# Shaping a nanobody against an RNase III domain

The starting design is a 112-residue nanobody that sits against a largely helical surface of the RNase III domain of Ribonuclease 3 from Clostridium kluyveri. Every structure and binding outcome here is a prediction, with no experimental measurement behind it.

Target sequence: FEEVEKTLNISFNDKELIDTALTHSSYANGKKGVKFNERMEFLGDSVLQLCISEYLFLIYKSKSEGELTKKRSLIVCENSLYEVAKKWNIGKYIKMSKGEEITGGRERTSILANCVEAIIAAIYIDSG

Starting nanobody: EVQLVESGGGLVQAGGSLRLSCVASGITRSYRPRAWYRQPPGNERDWVATILFILPFYADSVKGRFTVSRDNAKNTLYLQMNSLEPEDTATYYCWDFKRKIWGQGTLVTVSS

Structure prediction before any mutation:
């Protein structure tokens, strides 16, 4: 995974974390013991929400809770994460089934956005 | 005690590129927000870019030309500046939101 680490400008201590983050459930289907990124996506969403909430709280001291919530939703929306995934060109690194790939899985907004959240979880776990 | 040290500034012609670094000493966490600001001569500090974990955000004036990133292993924040313009001339500062500290700054001069 040196190519992925160079693209993200991140060095992982536990390489299994990034490998799992880049594994779609369609790749793991029917393969015993192969982990996939959905649990990491779950964690990554929480980490991202916390990080952004802290930032907005510290920066916008006079804005209401409602304004902060609106700003946060715009930052963490599926399209924003998809744009990050495209900038990183991570679609080519995702492990998925041939069926998923043929149907456009490497470009699918939901798959790419979820993978960004899984990568966030991988970095969080690896860095502590 | 955490300290921020910026480097990589210099003189460059318009259209050129520079990469700035901000090394943080002490214990830092990769998910904490950090930012680049700049202070043009005779003006106030303006926000340039923020990285929220791995998510970059940019001022409109630098979108598409600047890229903020981080290297967790080196506790280093980067700002890649491409297609530089004379208006980008400023002292560039690294900012830590939690500790509310600035680095010493690194001067970037873009000649026409």
């Amino acid at each position: 995974f040196e190519e992925v680490e160079k693209t993200l400008n991140i060095s992982f201590n536990d390489k299994e974390l990034i490998d799992t983050a880049l594994t779609h459930s369609s790749y793991a289907n029917g393969k015993k013991g192969v982990k996939f990124n959905e649990r990491m996506e779950f964690l990554g969403d929480s980490v991202l929400q916390l990080c952004i909430s802290e930032y907005l709280f510290l920066i916008y001291k006079s804005k209401s809770e409602g304004e902060l919530t609106k700003k946060r939703s715009l930052i963490v929306c599926e399209n924003s994460l998809y744009e990050v995934a495209k900038k990183w060109n991570i679609g080519k690194y995702i492990k998925m089934s041939k069926g998923e790939e043929i149907t456009g899985g490497r470009e699918r907004t939901s798959i790419l956005a979820n993978c960004v959240e899984a990568i966030i979880a991988a970095i969080y776990i690896d860095s502590g | 005690e955490v300290q921020l040290v910026e480097s990589g500034g210099g003189l460059v012609q318009a259209g050129g590129s520079l990469r700035l670094s901000c090394v943080a000493s002490g214990i830092t966490r990769s998910y904490r927000p950090r930012a680049w600001y700049r202070q043009p001569p005779g003006n106030e500090r303006d926000w340039v870019a923020t990285i929220l974990f791995i998510l970059p955000f940019y001022a409109d004036s630098v979108k598409g030309r600047f890229t903020v990133s981080r290297d967790n292993a080196k506790n280093t924040l980067y700002l890649q500046m491409n297609s530089l313009e004379p208006e980008d001339t400023a002292t560039y500062y690294c900012w830590d939101f939690k500790r509310k500290i600035w680095g010493q700054g690194t001067l970037v001069t873009v000649s026409s």

Numbering runs sequentially along each chain, without an antibody scheme. The binder's CDR2 makes mostly hydrophobic contacts: F53 lies against target V47, C51, I120 and I123, T50 and L52 meet target Y55, L55 touches target V84, and F57 reaches target I75. In CDR1, S30 hydrogen-bonds to target S127, Y31 rests on target Y124, and R32 forms a salt bridge with target E54. CDR3 contributes F97.

Each round mutates the baseline, meaning the best design so far. Mutated positions always belong to the binder.

## Hydrophobic contacts in CDR3 and CDR2

How does F to M at position 97 look for binding? Unremarkable, with predicted binding about unchanged. The phenylalanine ring lies against target Y55, L58 and I59, whereas the flexible methionine meets target E54 and Y55. One set of contacts seems to substitute for the other, and the baseline keeps F97.

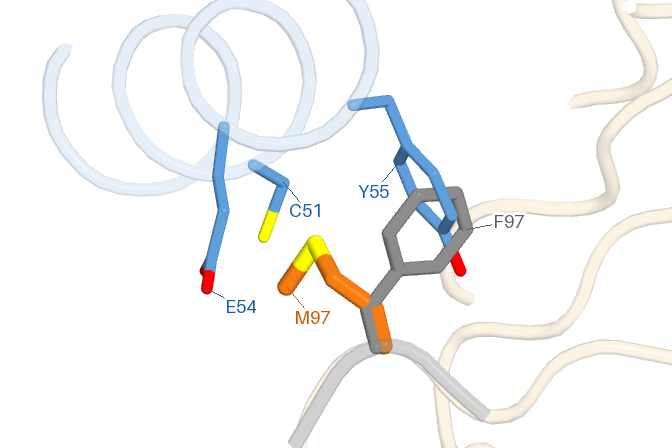
F to M at position 97 is shown near target C51, E54 and Y55, with the old binder laid onto the new pose, the old side chain gray, the new one orange and target residues blue. Throughout, dashed lines are the polar contacts of just the one model drawn; the description keeps to bonds found in a majority of the models.

Should F to D at position 53, together with F to L at position 97, be avoided? Yes, predicted binding drops. The mutant cannot be placed reliably on the target, so its contacts are unknown. Putting a charged aspartate where F53 meets target V47, C51, I120 and I123 is a plausible cause, although L97 may share the blame. Neither mutation is kept.

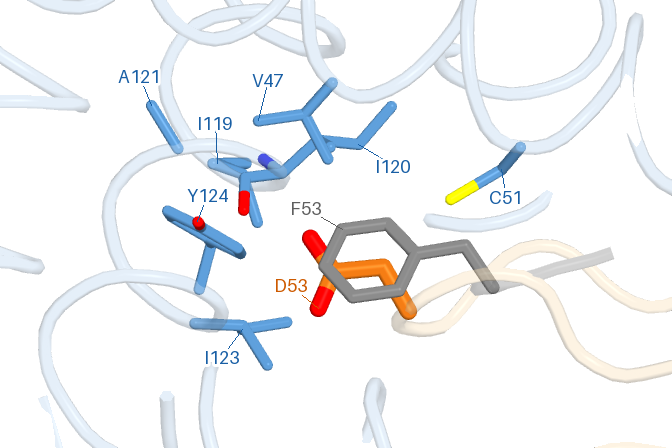
F to D at position 53 is shown with target residues including V47, C51, I120 and I123.

Does L to Q at position 55 reduce binding to the target? Yes, it is predicted to. Leucine touches target V84, while the glutamine variant has no dependable bound arrangement. A polar amide probably suits this nonpolar spot poorly, and binder L55 stays.

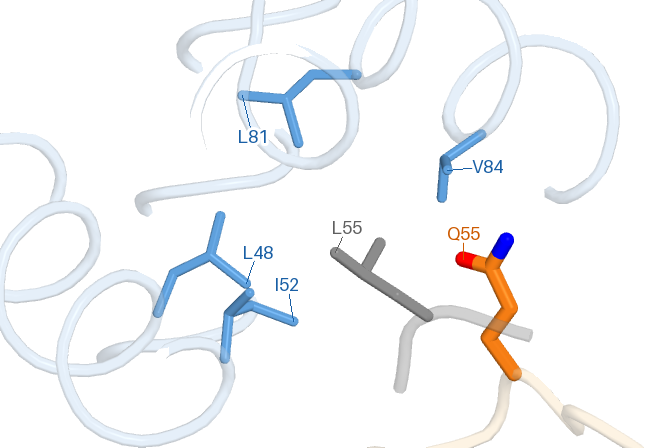
L to Q at position 55 is shown with target L48, I52, L81 and V84.

What does L to F at position 55 do to affinity? It leaves the computed affinity about the same. The ring retains target V84 and also reaches L48, I75 and L81. The site apparently accepts a larger hydrophobic group, but the wider contact brings no clear gain, so the baseline stands.

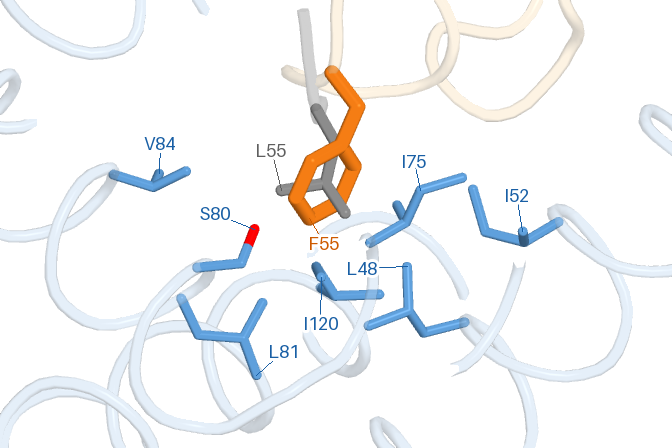
L to F at position 55 is shown with target residues including L48, I75, L81 and V84.

## The margins of the interface

Does K to R at position 98 raise binding? It doesn't; predicted binding is flat. Neither side chain holds a lasting contact with the target, so exchanging one positive group for another probably changes little. K98 stays.

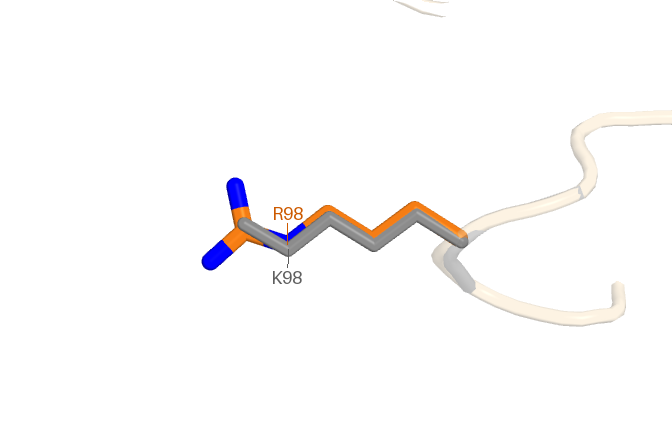
K to R at position 98 is shown with the old binder laid onto the new pose and no target residue near enough to draw.

If Y at position 58 became W, would binding suffer? No, it is expected to hold steady. Neither ring engages the target consistently. Binder W47, in the framework, gains a hydrogen bond to target Y55 without evident benefit, and the mutation is set aside.

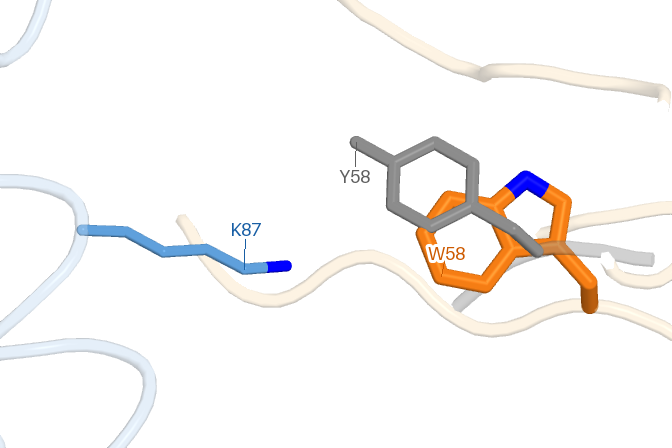
Y to W at position 58 is shown with target K87.

How do S to F at position 30 and Y to L at position 31 look together? Neutral, with modelled binding much as before. Position 30 trades its hydrogen bond to target S127 for nonpolar contact with target I10 and I123, while L31 still meets target Y124. Gains and losses may cancel, and the baseline is unchanged.

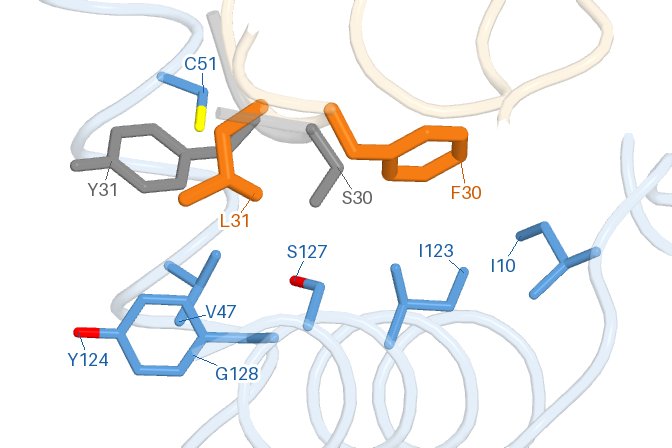
S to F at position 30 and Y to L at position 31 are shown with target residues including I10, I123, Y124 and S127.

## Around the target helix from C51 to I59

Should P to A at position 33, paired with L to I at position 52, be avoided? No, the pair boosts predicted binding and becomes part of the baseline. P33 touches target Y55, whereas A33 has no stable partner. Binder L52 meets target I52 and Y55; its replacement keeps Y55, and binder F57 picks up target I52. Isoleucine branches closer to the backbone and alanine lifts proline's constraint, so the loops may settle differently. This round cannot separate the two effects.

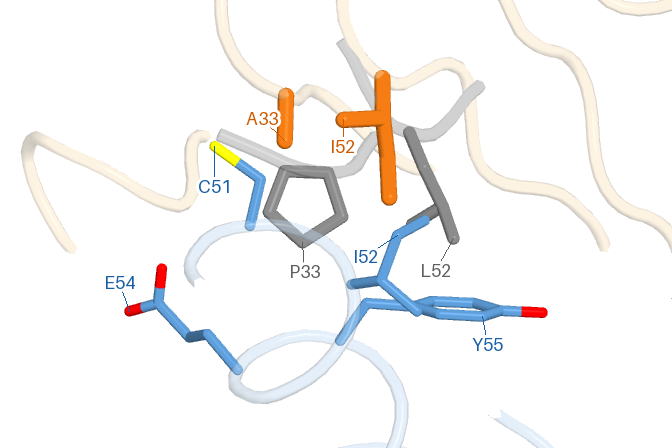
P to A at position 33 and L to I at position 52 are shown with target C51, I52, E54 and Y55.

Does R to I at position 32 reduce binding? No, it increases predicted binding and is carried forward. In the baseline, R32 now lies against target Y124 and G128, without its original salt bridge. Isoleucine keeps the Y124 contact and may suit that ring better than a long, charged chain does.

The gain could also come from shifts elsewhere. Binder K100 forms a salt bridge with target E54, R29 meets target G128, and R70 meets target I10. Meanwhile, binder Y31 loosens from target I123 and S127, and binder L55 leaves target L48.

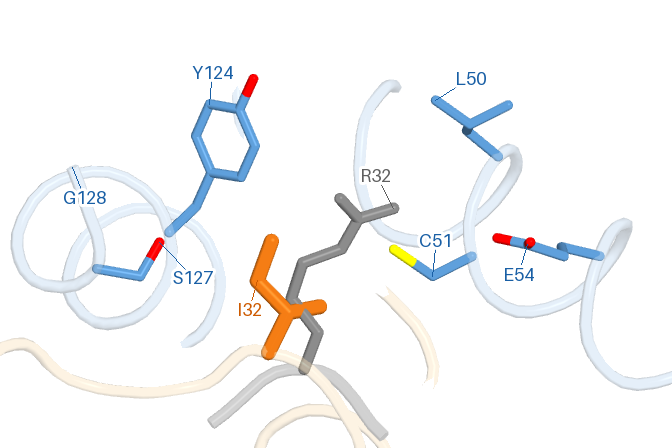
R to I at position 32 is shown with target residues including E54, Y124, S127 and G128.

What does I to K at position 52 do to affinity? It lowers the predicted affinity sharply. The binder's isoleucine nestles against target C51, I52 and Y55, while the lysine variant has no trustworthy placement. Burying a charge on this largely nonpolar patch is probably costly, and the mutation is dropped.

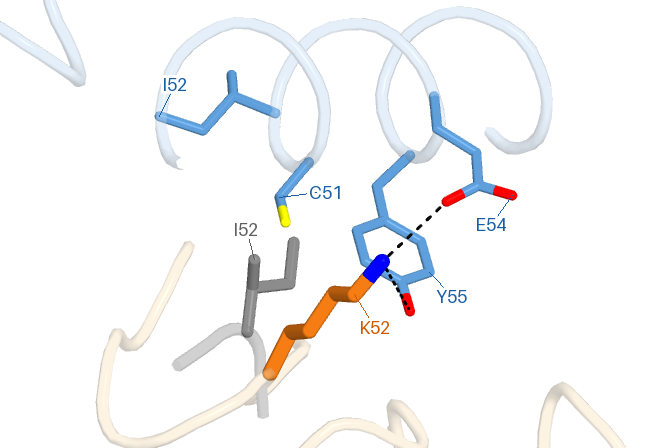
I to K at position 52 is shown with target C51, I52, E54 and Y55.

Does I to A at position 52 raise binding? It doesn't; computed binding falls steeply, and isoleucine stays. The bound arrangement is again uncertain, but a methyl group probably cannot fill the space beside target C51, I52 and Y55. Being nonpolar appears insufficient here.

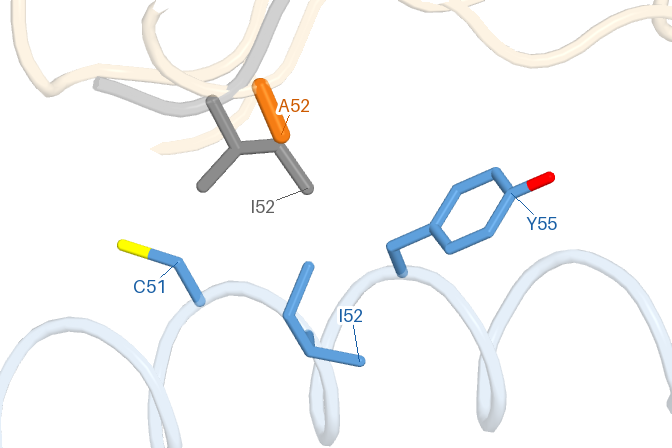
I to A at position 52 is shown with target C51, I52 and Y55.

If Y to D at position 31 and F to Y at position 97 were made together, would binding suffer? Yes, predicted binding suffers, so neither is kept. Y31 only grazes target I123 and S127, and D31 makes no persistent contact. Y97 touches target L58 just as F97 does, while binder R70 loses target I10. The new charge or the added hydroxyl could be responsible; the contacts do not settle which.

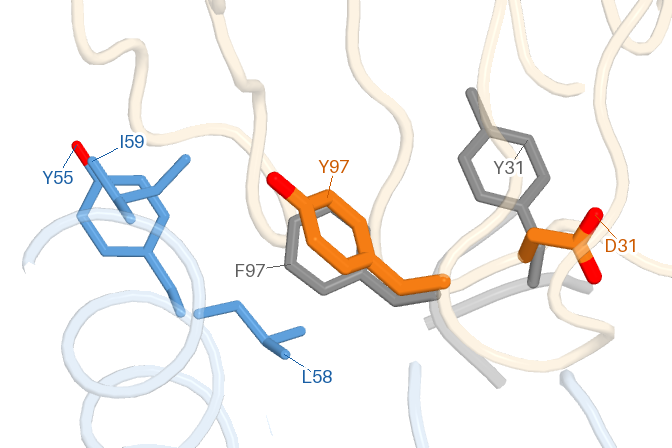
Y to D at position 31 and F to Y at position 97 are shown with target Y55, L58 and I59.

How does F to M at position 97 look on the current baseline? Very promising: predicted binding improves greatly, and M97 is adopted. Here phenylalanine touches only target L58, whereas methionine reaches target C51 and E54. The same mutation is neutral in the starting design, so the changes at positions 32, 33 and 52 seem to create a setting where a slender, flexible chain fits better than a ring. A mutation's value can depend on its neighbours.

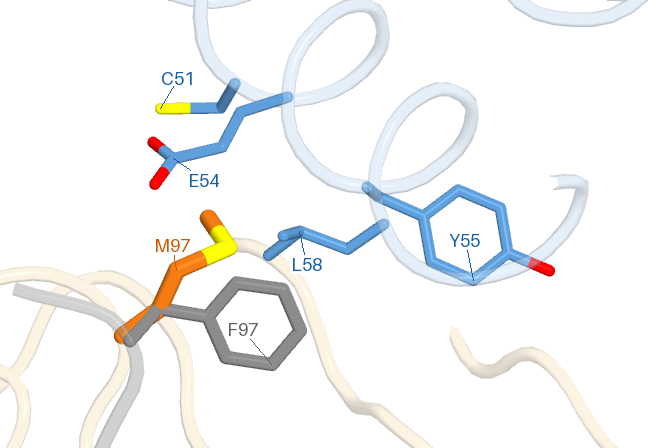
F to M at position 97 is shown with target C51, E54, Y55 and L58.

## CDR2 and its neighbouring loops

Should I to V at position 32, combined with L to R at position 55, be avoided? Yes, modelled binding drops, and the baseline stands. The shorter valine keeps target Y124 but loses S127. R55 retains target V84 and adds hydrogen bonds to target S80 and the backbone of I75, while binder I54 gains target W88. These additions may fail to repay the cost of moving a charge out of water, though trimming position 32 could matter too.

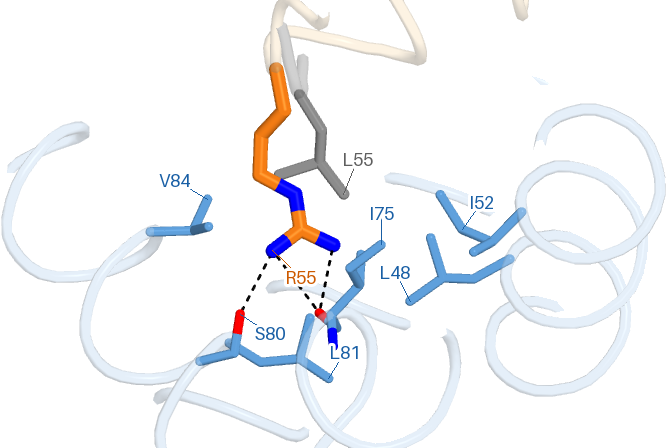
L to R at position 55 is shown with target residues including I75, S80 and V84.

Do I to A at position 54 and K to R at position 98 together reduce binding? Yes, they reduce predicted binding, and both are discarded. Binder I54 touches target V84, whereas A54 meets target W88. K98 by now hydrogen-bonds to the backbone of target G128, but R98 finds no regular partner. Binder R70 also loses its backbone hydrogen bond to target N9. Less hydrophobic bulk and lost hydrogen bonds may both contribute, and arginine's earlier neutrality need not apply in this setting.

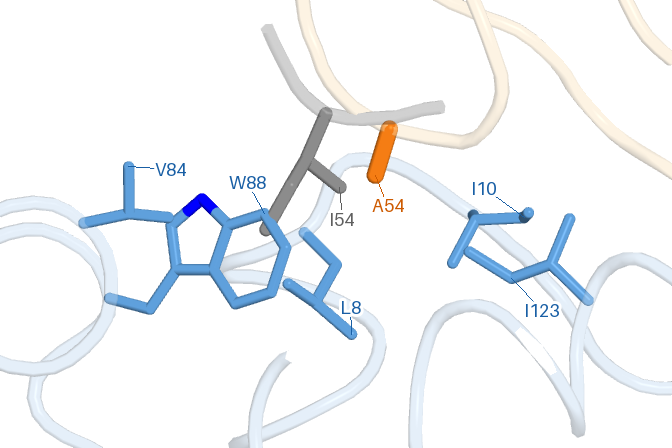
I to A at position 54 is shown with target L8, I10, V84, W88 and I123.

What does I to L at position 52 do to affinity? It lowers the expected affinity greatly, so isoleucine remains. Leucine keeps target I52 but exchanges target Y55 for C51. Binder I32 also loses target Y124, and binder F53 loses target L48 and Y124. Because the two side chains are isomers, this lone mutation points to shape: isoleucine's branching may help seat the neighbouring residues.

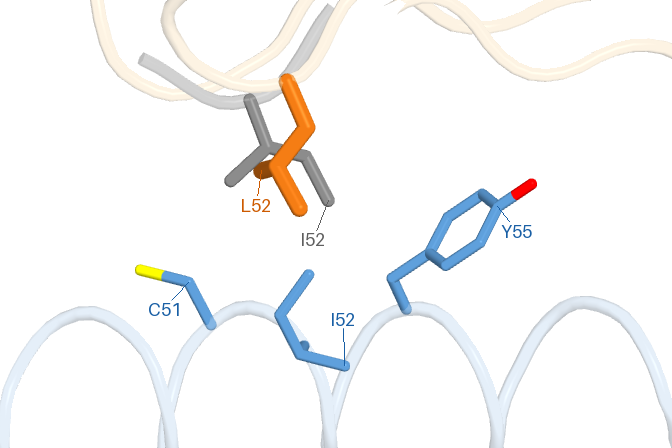
I to L at position 52 is shown with target C51, I52 and Y55.

## What this target wants from a binder

The best design carries R to I at position 32, P to A at position 33, L to I at position 52 and F to M at position 97. It is predicted to bind far better than the start, with moderate confidence in its modelled interface.

Final nanobody: EVQLVESGGGLVQAGGSLRLSCVASGITRSYIARAWYRQPPGNERDWVATIIFILPFYADSVKGRFTVSRDNAKNTLYLQMNSLEPEDTATYYCWDMKRKIWGQGTLVTVSS

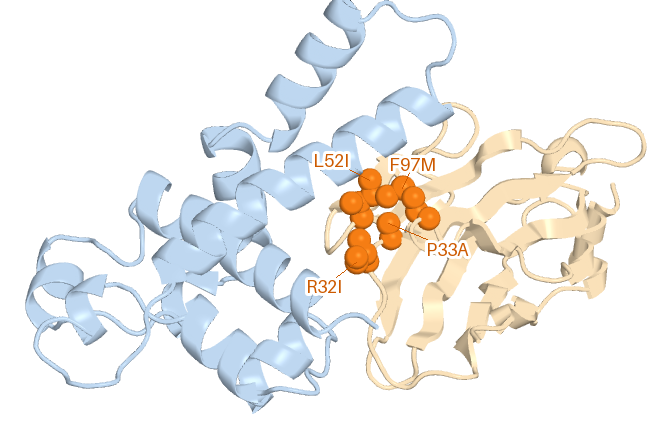
The whole final complex is shown with the target pale blue, the binder pale orange and side chains that differ from the start as orange spheres.

The predictions favor a hydrophobic CDR2 with a particular shape. Position 52 wants isoleucine against target I52 and Y55. Beside it, aromatic F53 covers the patch around target V47, L48, I120 and Y124, and F57 reaches target I75. Binder I54 and L55 meet target V84, with phenylalanine tolerated at position 55 in the starting design.

Around this core, the predictions favor isoleucine at position 32 against target Y124 and, with the other retained mutations present, methionine at position 97 against target C51 and E54. Polar contacts complete the modelled interface: binder K100 pairs with target E54, K98 bonds to target G128, R29 to target D126, and framework R70 and N72 to target N9.

The predictions argue most strongly against lysine, alanine or even leucine at position 52, and also disfavor glutamine at position 55. Charges at positions 31, 53 and 55 and smaller side chains at positions 32 and 54 look risky too, although that evidence comes only from paired mutations.